Client: My target is a class B sortase from Gemmiger, possibly just one domain of it, and my binder is a 72-residue minibinder.

Target: MAWITIPGTNIDAPVQQYGDNDYYLRRDEKGTEDYHGCLYADYACRMDSAVKVSRNLIFYGHTFTDEDYTGGFEDLHKYRVFEFGQENPYIYVSLADEKLTYQIFSVWVCDANADTDCIQADPDDAAFQQILDKAVAGCAFDYGVDVTTDDHILTLSTCTADPNSRLLVVAKLIDGGGVNVAS

Starting binder: RPRSLDEIIRLYRAAMSAAQSAYDNGDYDFDGFDFDDFDFESFDFSTAEDVRQVQIAIEDWMLDLLVDYANQ

The two are predicted to dock like this:
Amino acid sequence: MAWITIPGTNIDAPVQQYGDNDYYLRRDEKGTEDYHGCLYADYACRMDSAVKVSRNLIFYGHTFTDEDYTGGFEDLHKYRVFEFGQENPYIYVSLADEKLTYQIFSVWVCDANADTDCIQADPDDAAFQQILDKAVAGCAFDYGVDVTTDDHILTLSTCTADPNSRLLVVAKLIDGGGVNVAS
Amino acid sequence: RPRSLDEIIRLYRAAMSAAQSAYDNGDYDFDGFDFDDFDFESFDFSTAEDVRQVQIAIEDWMLDLLVDYANQ
Repeated sequence: MAWITIPGTNIDAPVQQYGDNDYYLRRDEKGTEDYHGCLYADYACRMDSAVKVSRNLIFYGHTFTDEDYTGGFEDLHKYRVFEFGQENPYIYVSLADEKLTYQIFSVWVCDANADTDCIQADPDDAAFQQILDKAVAGCAFDYGVDVTTDDHILTLSTCTADPNSRLLVVAKLIDGGGVNVAS
Repeated sequence: RPRSLDEIIRLYRAAMSAAQSAYDNGDYDFDGFDFDDFDFESFDFSTAEDVRQVQIAIEDWMLDLLVDYANQ
């Protein structure tokens, strides 16, 4: 279990993980049936300790439409405005042993079928370079954050209205995990 | 007065919910919240595919609102 906090949004919640990506779609953080589900990490992600965290930590959340519920990733759509990301560039992920700080470098809409290569937790260098290249090329904004295959990233994924698309908010690990910030 | 980001997200969520309710419950009363620049009456809600098309149009409308926000 992890915890995610994004200042400037309603996102301040636990992130669960199971042996698949289906279990938490309709189950709360206690495992009880709940239409809203909860936030969850890709089953392939390593997040038990900060020093061994996956190269690409991947969290999923729904974009919910019911006005009373604030537990999803609906507020990620604020990042479609460049100024919002400039004013709120940091995402905090608390693991069991350490708090990680990620800095946003990309906000883009991927093809849910053609861009499944972007959903690899521990890609090799060639695959990771492709993930980084797609994120940078797909983003209309320049946050001034350089990223290389020596870095660790966080990928946040939520639905758009088009079921063939996903909104991806992608950030670079800048503090914690024993990874030196190269840039 | 221009809308805030919170208002734009709230309008998007309310519009998406209204479209789904029209399909699920037959609730075609779109009066109320500030939807005046999105024409729900131009759409059909008879099938799940109809609702999907309305919801895609609602997202396009939200993107227009976000562009307006960015230009203020």

Where do they meet?

Consultant: Two binder helices lie against a helical stretch of the target, including Glu74, His77, Lys78 and Arg80, and against loops containing Thr63 to Asp66, Val81 and Thr160 to Pro163. All structures and binding changes here come from computation, not from the lab. Each variant is compared with the parent, the best design so far.

Client: Take the binder's Asp6 to Asn, Ile56 to Val and Leu63 to Phe. On the target, Asp6 forms a salt bridge with Lys78, Ile56 rests on Ala161 and Asp162, and Leu63 on Arg80. Does this variant hold on more tightly?

Consultant: Seemingly not; its predicted grip loosens, and its placement is uncertain. Losing the salt bridge may matter, but the edits cannot be separated.

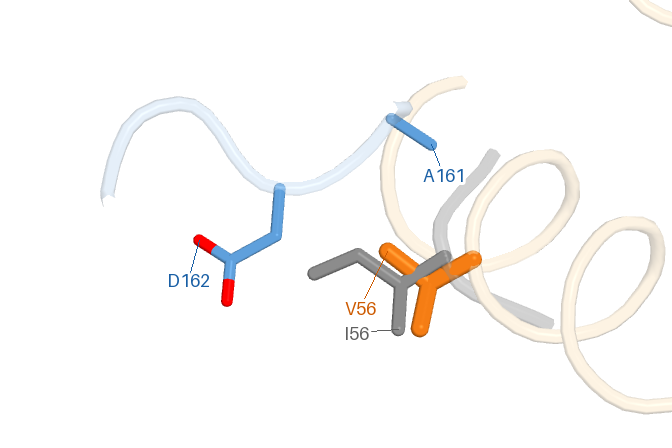
Ile56 to Val near target Ala161 and Asp162, with the old side chain gray, the new one orange and target residues blue. Throughout, dashed lines are the polar contacts of just the one model drawn; some don't hold up in repeat predictions, and the text doesn't count them.

Client: Next, Arg13 to Leu, Arg52 to Met and Met62 to Thr. Arg13 pairs with target Glu74 and hydrogen-bonds to the backbone of target Phe64, Asp66 and Tyr69. Arg52 meets target Pro163, while Met62 grazes His77 and Arg80. Which direction does binding move?

Consultant: Downward, in the prediction, with no reliable arrangement. Leucine cannot make arginine's side-chain hydrogen bonds, which makes it a suspect, though not the only one.

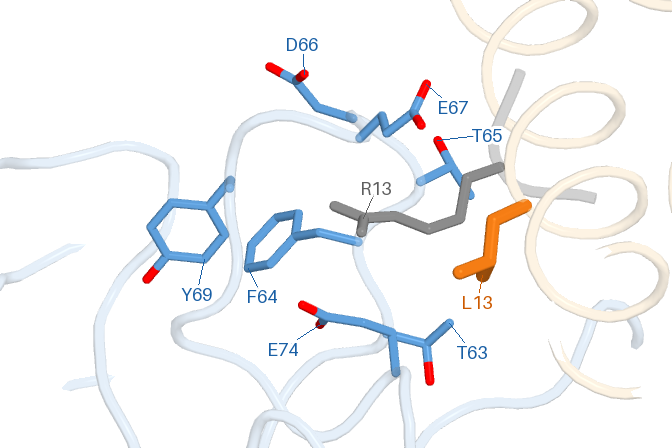
Arg13 to Leu beside target Phe64, Asp66, Tyr69 and Glu74.

Client: Binder Glu59 forms a salt bridge with target Arg80, leans on Thr160 and Ala161, and hydrogen-bonds to Ala161's backbone. What happens to binding with Glu59 to Trp?

Consultant: It likely goes down, and the docking is unclear. A bulky, neutral ring presumably cannot replace a carboxylate that links the target's helix and loop.

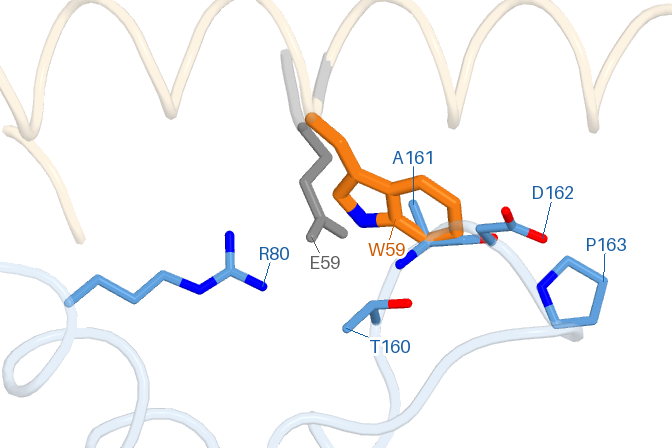
Glu59 to Trp near target Arg80, Thr160 and Ala161.

Client: Does Glu59 to Lys, at that same spot, hold more tightly?

Consultant: Seemingly not; the modelled grip loosens, with no settled position. Lysine would put a positive charge beside target Arg80, probably trading attraction for repulsion.

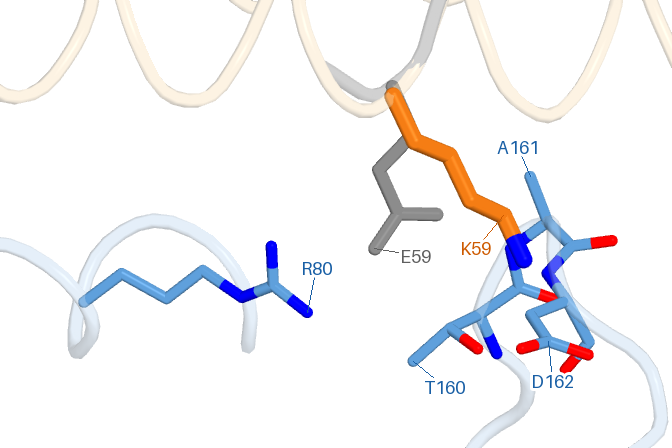
Glu59 to Lys near target Arg80 and Ala161.

Client: Binder Leu66 lies against target Arg80 and Val81. Which way does binding move with Leu66 to Lys?

Consultant: Downward, as computed, and the fit is doubtful. A positive charge probably sits poorly between an arginine and a nonpolar valine.

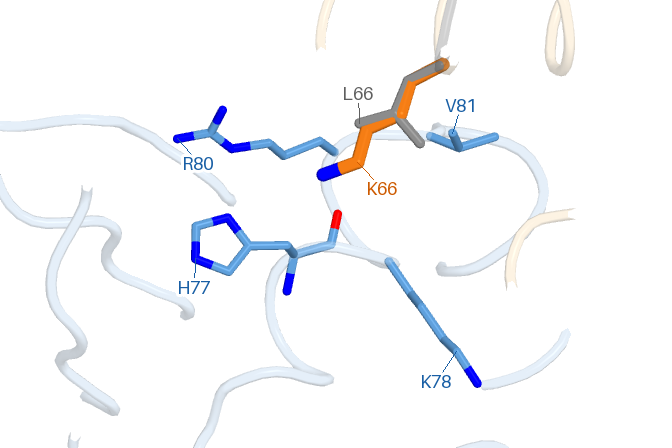
Leu66 to Lys near target Arg80 and Val81.

Client: Binder Ala14 touches target Glu67. What happens with Ala14 to Arg?

Consultant: Predicted binding goes up, so this becomes the parent. Arg14 forms a salt bridge with Glu67, plausibly suiting this acidic loop. The gain comes even though binder Asp6 now sits near the like-charged target Asp75.

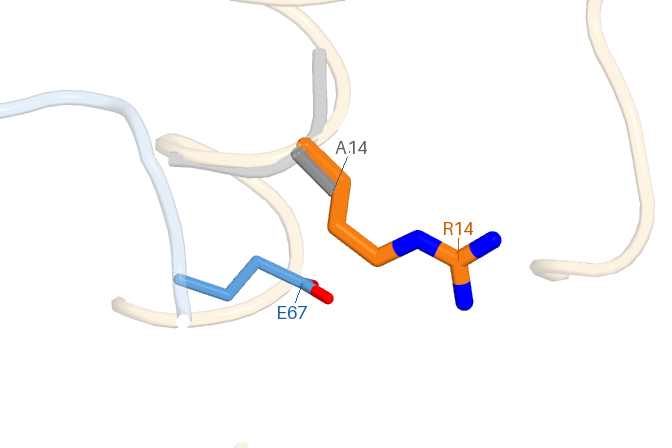
Ala14 to Arg beside target Glu67.

Client: Now Ile9 to His, Gln55 to Glu and Leu63 to Asn. On the target, Ile9 nestles against His77 and Lys78, Gln55 brushes Ala161, and Leu63 covers Arg80. Is the hold tighter?

Consultant: Seemingly not; the predicted grip loosens sharply, leaving no trustworthy contacts. Replacing nonpolar side chains with polar ones may spoil the packing, though no single edit can be blamed.

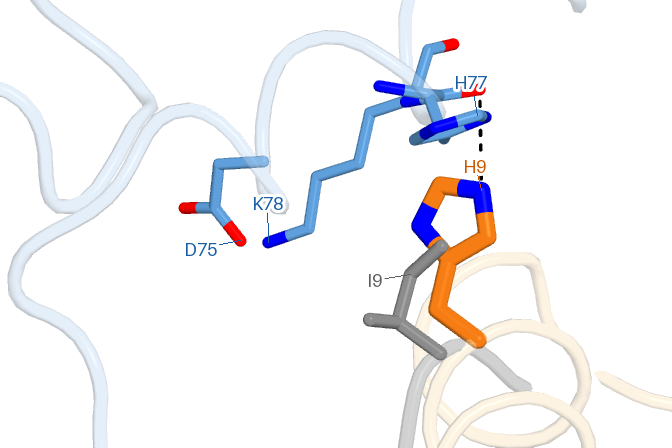
Ile9 to His near target His77 and Lys78.

Client: In this parent, Glu59 still links target Arg80 and Ala161. Which direction does Glu59 to Trp take binding here?

Consultant: Steeply downward, by prediction, without a dependable placement. Arg14 apparently cannot make up for the missing carboxylate.

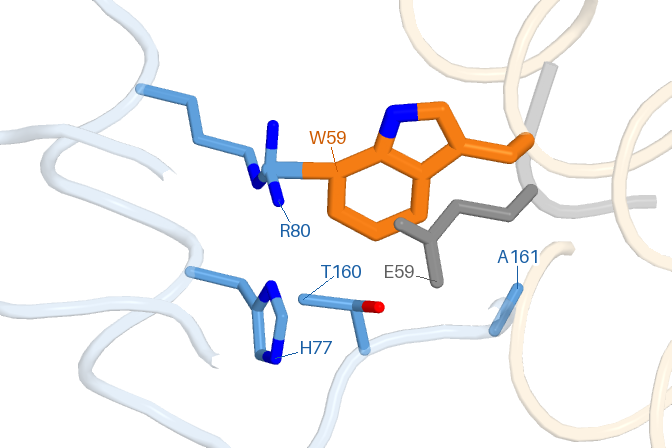
Glu59 to Trp near target His77, Arg80 and Ala161.

Client: And what happens with Glu59 to Lys in this parent?

Consultant: Binding likely drops a long way, and the arrangement is unresolved. Reversing the charge facing target Arg80 remains the probable cause.

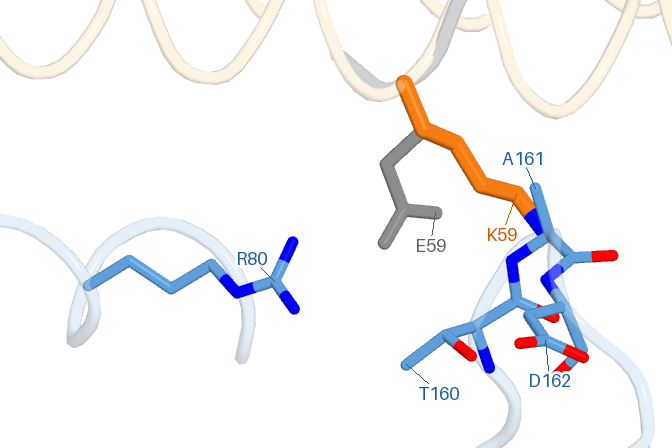
Glu59 to Lys beside target Arg80, Thr160 and Ala161.

Client: Does Ile9 to Tyr alone, against target His77 and Lys78, tighten the hold?

Consultant: Seemingly not; the computed grip is far looser, and the position uncertain. The space may fit a compact aliphatic side chain better than a large ring.

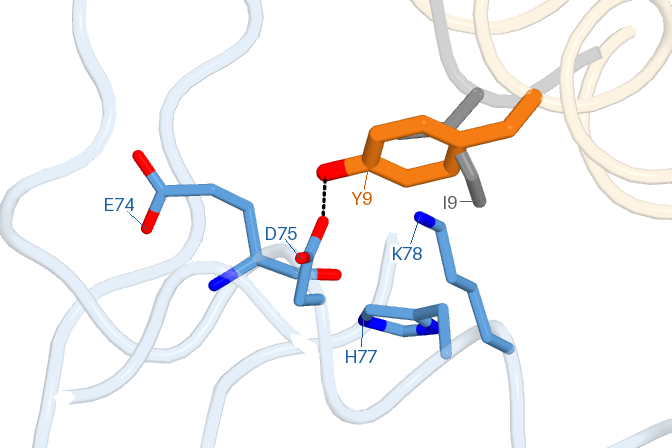
Ile9 to Tyr near target Glu74, His77 and Lys78.

Client: The binder's own Tyr69 rests on target Val81. Where does binding go with Tyr69 to Met?

Consultant: Far downward, in the prediction, with no clear docking. The broad ring may cover Val81 in a way a flexible chain cannot, though that contact hardly explains so large a loss.

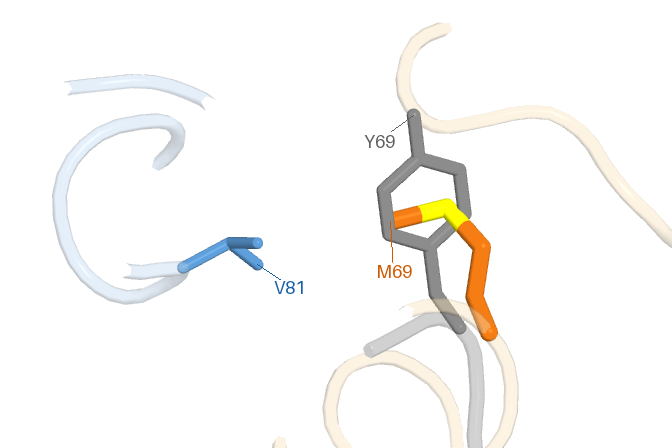
Binder Tyr69 to Met beside target Val81.

Client: What happens with Glu59 to Ser, a small polar residue facing target Arg80 and Ala161?

Consultant: Binding likely falls heavily, and no placement is convincing. Serine is unlikely to crowd or repel anything, so the loss of glutamate's charge and reach may be the common cause at this position.

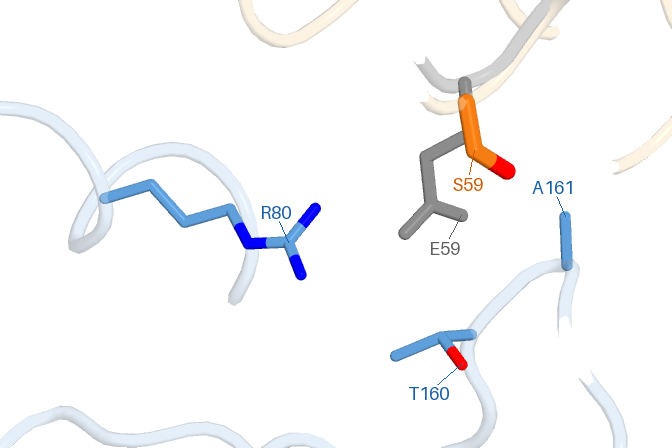
Glu59 to Ser near target Arg80, Thr160 and Ala161.

Client: Consider Arg13 to Phe, Arg52 to Val and Met62 to Glu. On the target, Arg13 engages Glu74 and the loop backbone, Arg52 meets Pro163, and Met62 skims His77 and Arg80. Does this hold more tightly?

Consultant: Seemingly not; the modelled grip weakens greatly, with no reliable contacts. Phenylalanine, like leucine, has no side-chain donors for those backbone bonds, but the accompanying edits could also contribute.

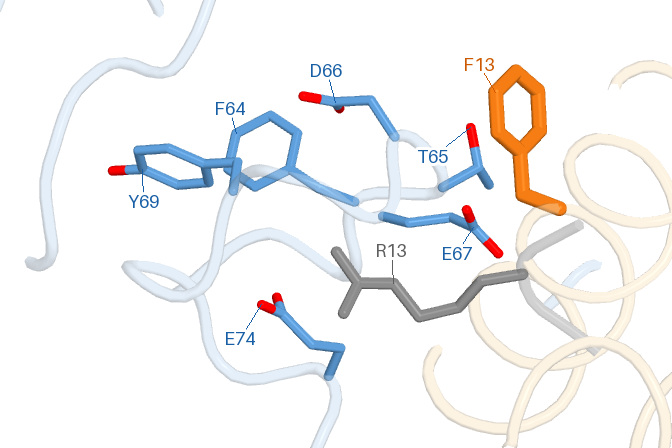
Arg13 to Phe beside target Phe64, Asp66, Tyr69 and Glu74.

Client: Then Ser17 to Asn, Arg52 to Gln and Ile56 to Tyr. Ser17 now only grazes target Thr65, Arg52 rests on Pro163, and Ile56 on Ala161 and Asp162. Which direction does binding move?

Consultant: Upward, as predicted, and all three edits enter the parent. Asn17 settles against Thr65, Tyr56 lies on Asp162, and Gln52 hardly reaches Pro163. Binder Arg10 also gains a salt bridge with target Glu67. A closer fit to the loops may help, but the credit is shared.

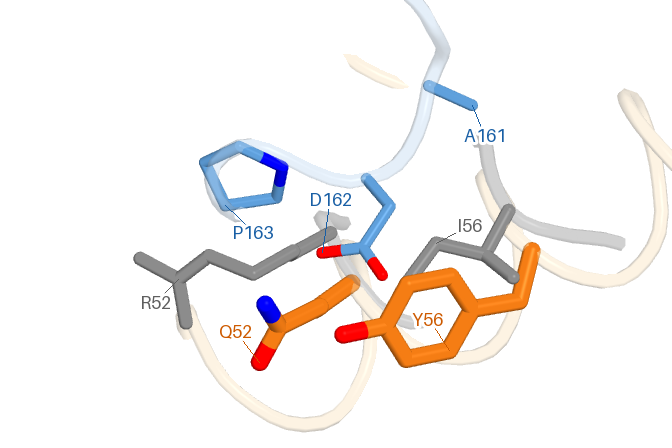
Ile56 to Tyr and Arg52 to Gln near target Ala161, Asp162 and Pro163.

Client: Binder Ile9 now leans on target His77. What happens with Ile9 to Thr?

Consultant: Binding likely goes down sharply, and the docking is doubtful. Threonine keeps the branching but is smaller and polar. Together with tyrosine, this suggests that both size and nonpolar character matter here.

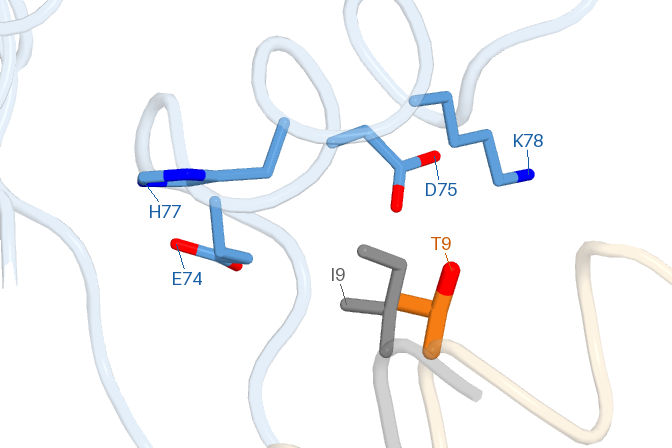
Ile9 to Thr near target His77 and Lys78.

Client: Does Leu66 to Met, where the binder meets target Arg80 and Val81, hold more tightly?

Consultant: Seemingly yes; predicted binding improves, and this becomes the parent. Met66 keeps Val81 but leaves Arg80, and binder Arg13 loses its salt bridge with target Glu74, so the contacts do not explain the gain. Unlike lysine, methionine stays uncharged, which may be why it is tolerated.

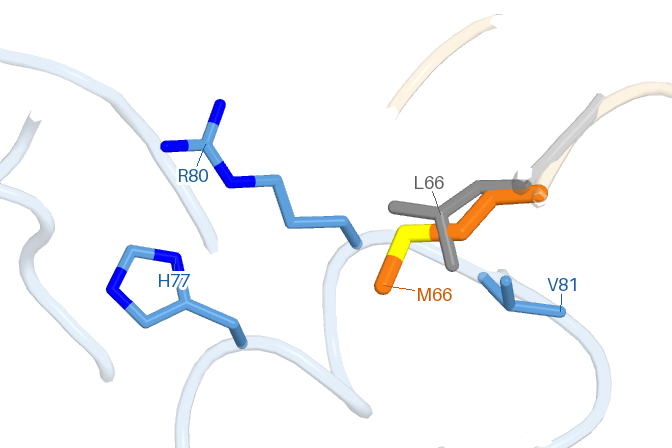
Leu66 to Met near target Arg80 and Val81.

Client: Now Phe35 to Pro, Gln55 to Arg and Asp68 to Glu. Phe35, in a binder loop, and Asp68 have no lasting target contact, and Gln55 just brushes target Ala161. Which way does binding move?

Consultant: Upward, as computed, and these edits are carried forward. Arg55 still only brushes Ala161, Pro35 and Glu68 make no steady contact, and binder Glu59 leaves target Thr160. The interface offers no clear reason; an effect on the binder's own shape is possible.

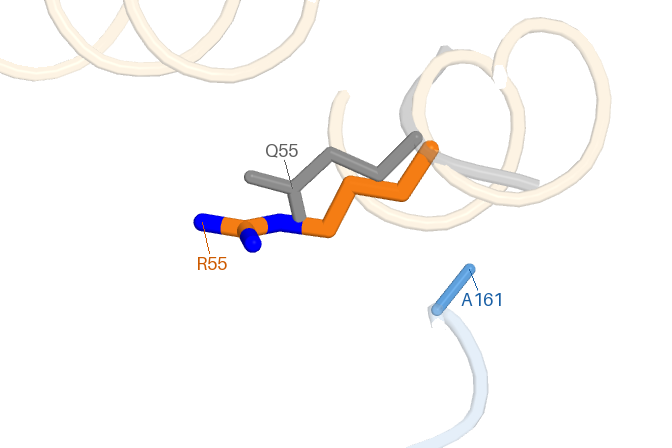
Gln55 to Arg near target Ala161.

Client: Take Leu5 to Phe, Asp6 to Asn and Met16 to Leu. On the target, Leu5 sits among Lys78, Val81 and Phe84, Asp6 pairs with Lys78 while lying near Asp75, and Met16 covers Thr65 and Ala161. What happens to binding?

Consultant: It likely drops steeply, with no settled placement. Asparagine would ease the repulsion from Asp75 but give up the salt bridge, and either of the other edits could disturb packing.

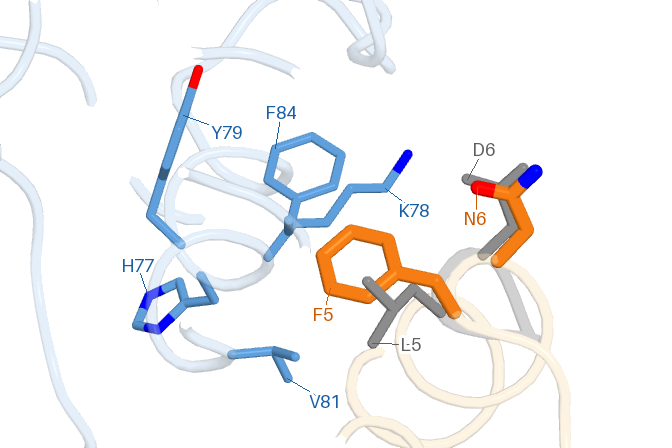
Leu5 to Phe and Asp6 to Asn near target Lys78, Val81 and Phe84.

Client: Which design comes out best overall?

Consultant: The one carrying Arg14, Asn17, Pro35, Gln52, Arg55, Tyr56, Met66 and Glu68. It is predicted to bind far better than the start, with a confidently modelled interface.

Final binder: RPRSLDEIIRLYRRAMNAAQSAYDNGDYDFDGFDPDDFDFESFDFSTAEDVQQVRYAIEDWMLDLMVEYANQ

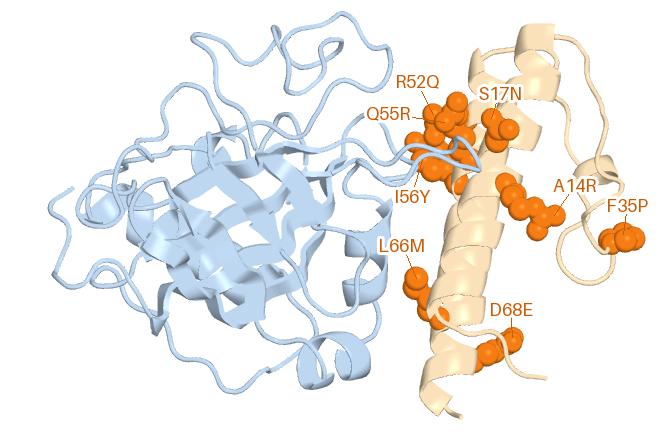
The whole final complex, with the target pale blue, the binder pale orange and side chains that differ from the start as orange spheres.

Client: So what does this target want from a binder?

Consultant: The predictions most clearly favor glutamate at binder position 59, linking target Arg80 to Ala161's backbone, and isoleucine at 9, against target His77. Around target Val81, they favor tyrosine at binder position 69 and an uncharged chain, preferably methionine, at 66.

Binder Arg13, bonded to the target's loop backbone, looks worth keeping, as do Leu5, Asp6, Met16 and Leu63, though these only ever change alongside other edits. Arginine at 14 is favored, although its salt bridge is absent from the final model. Binder Asn17, Gln52 and Tyr56 are favored as a group, with Gln52 ending up hydrogen-bonded to the backbone of target Ala161.

The predictions argue against removing or reversing the charge at binder position 59, putting lysine at 66, losing the ring at 69, or placing a bulky or polar side chain at 9.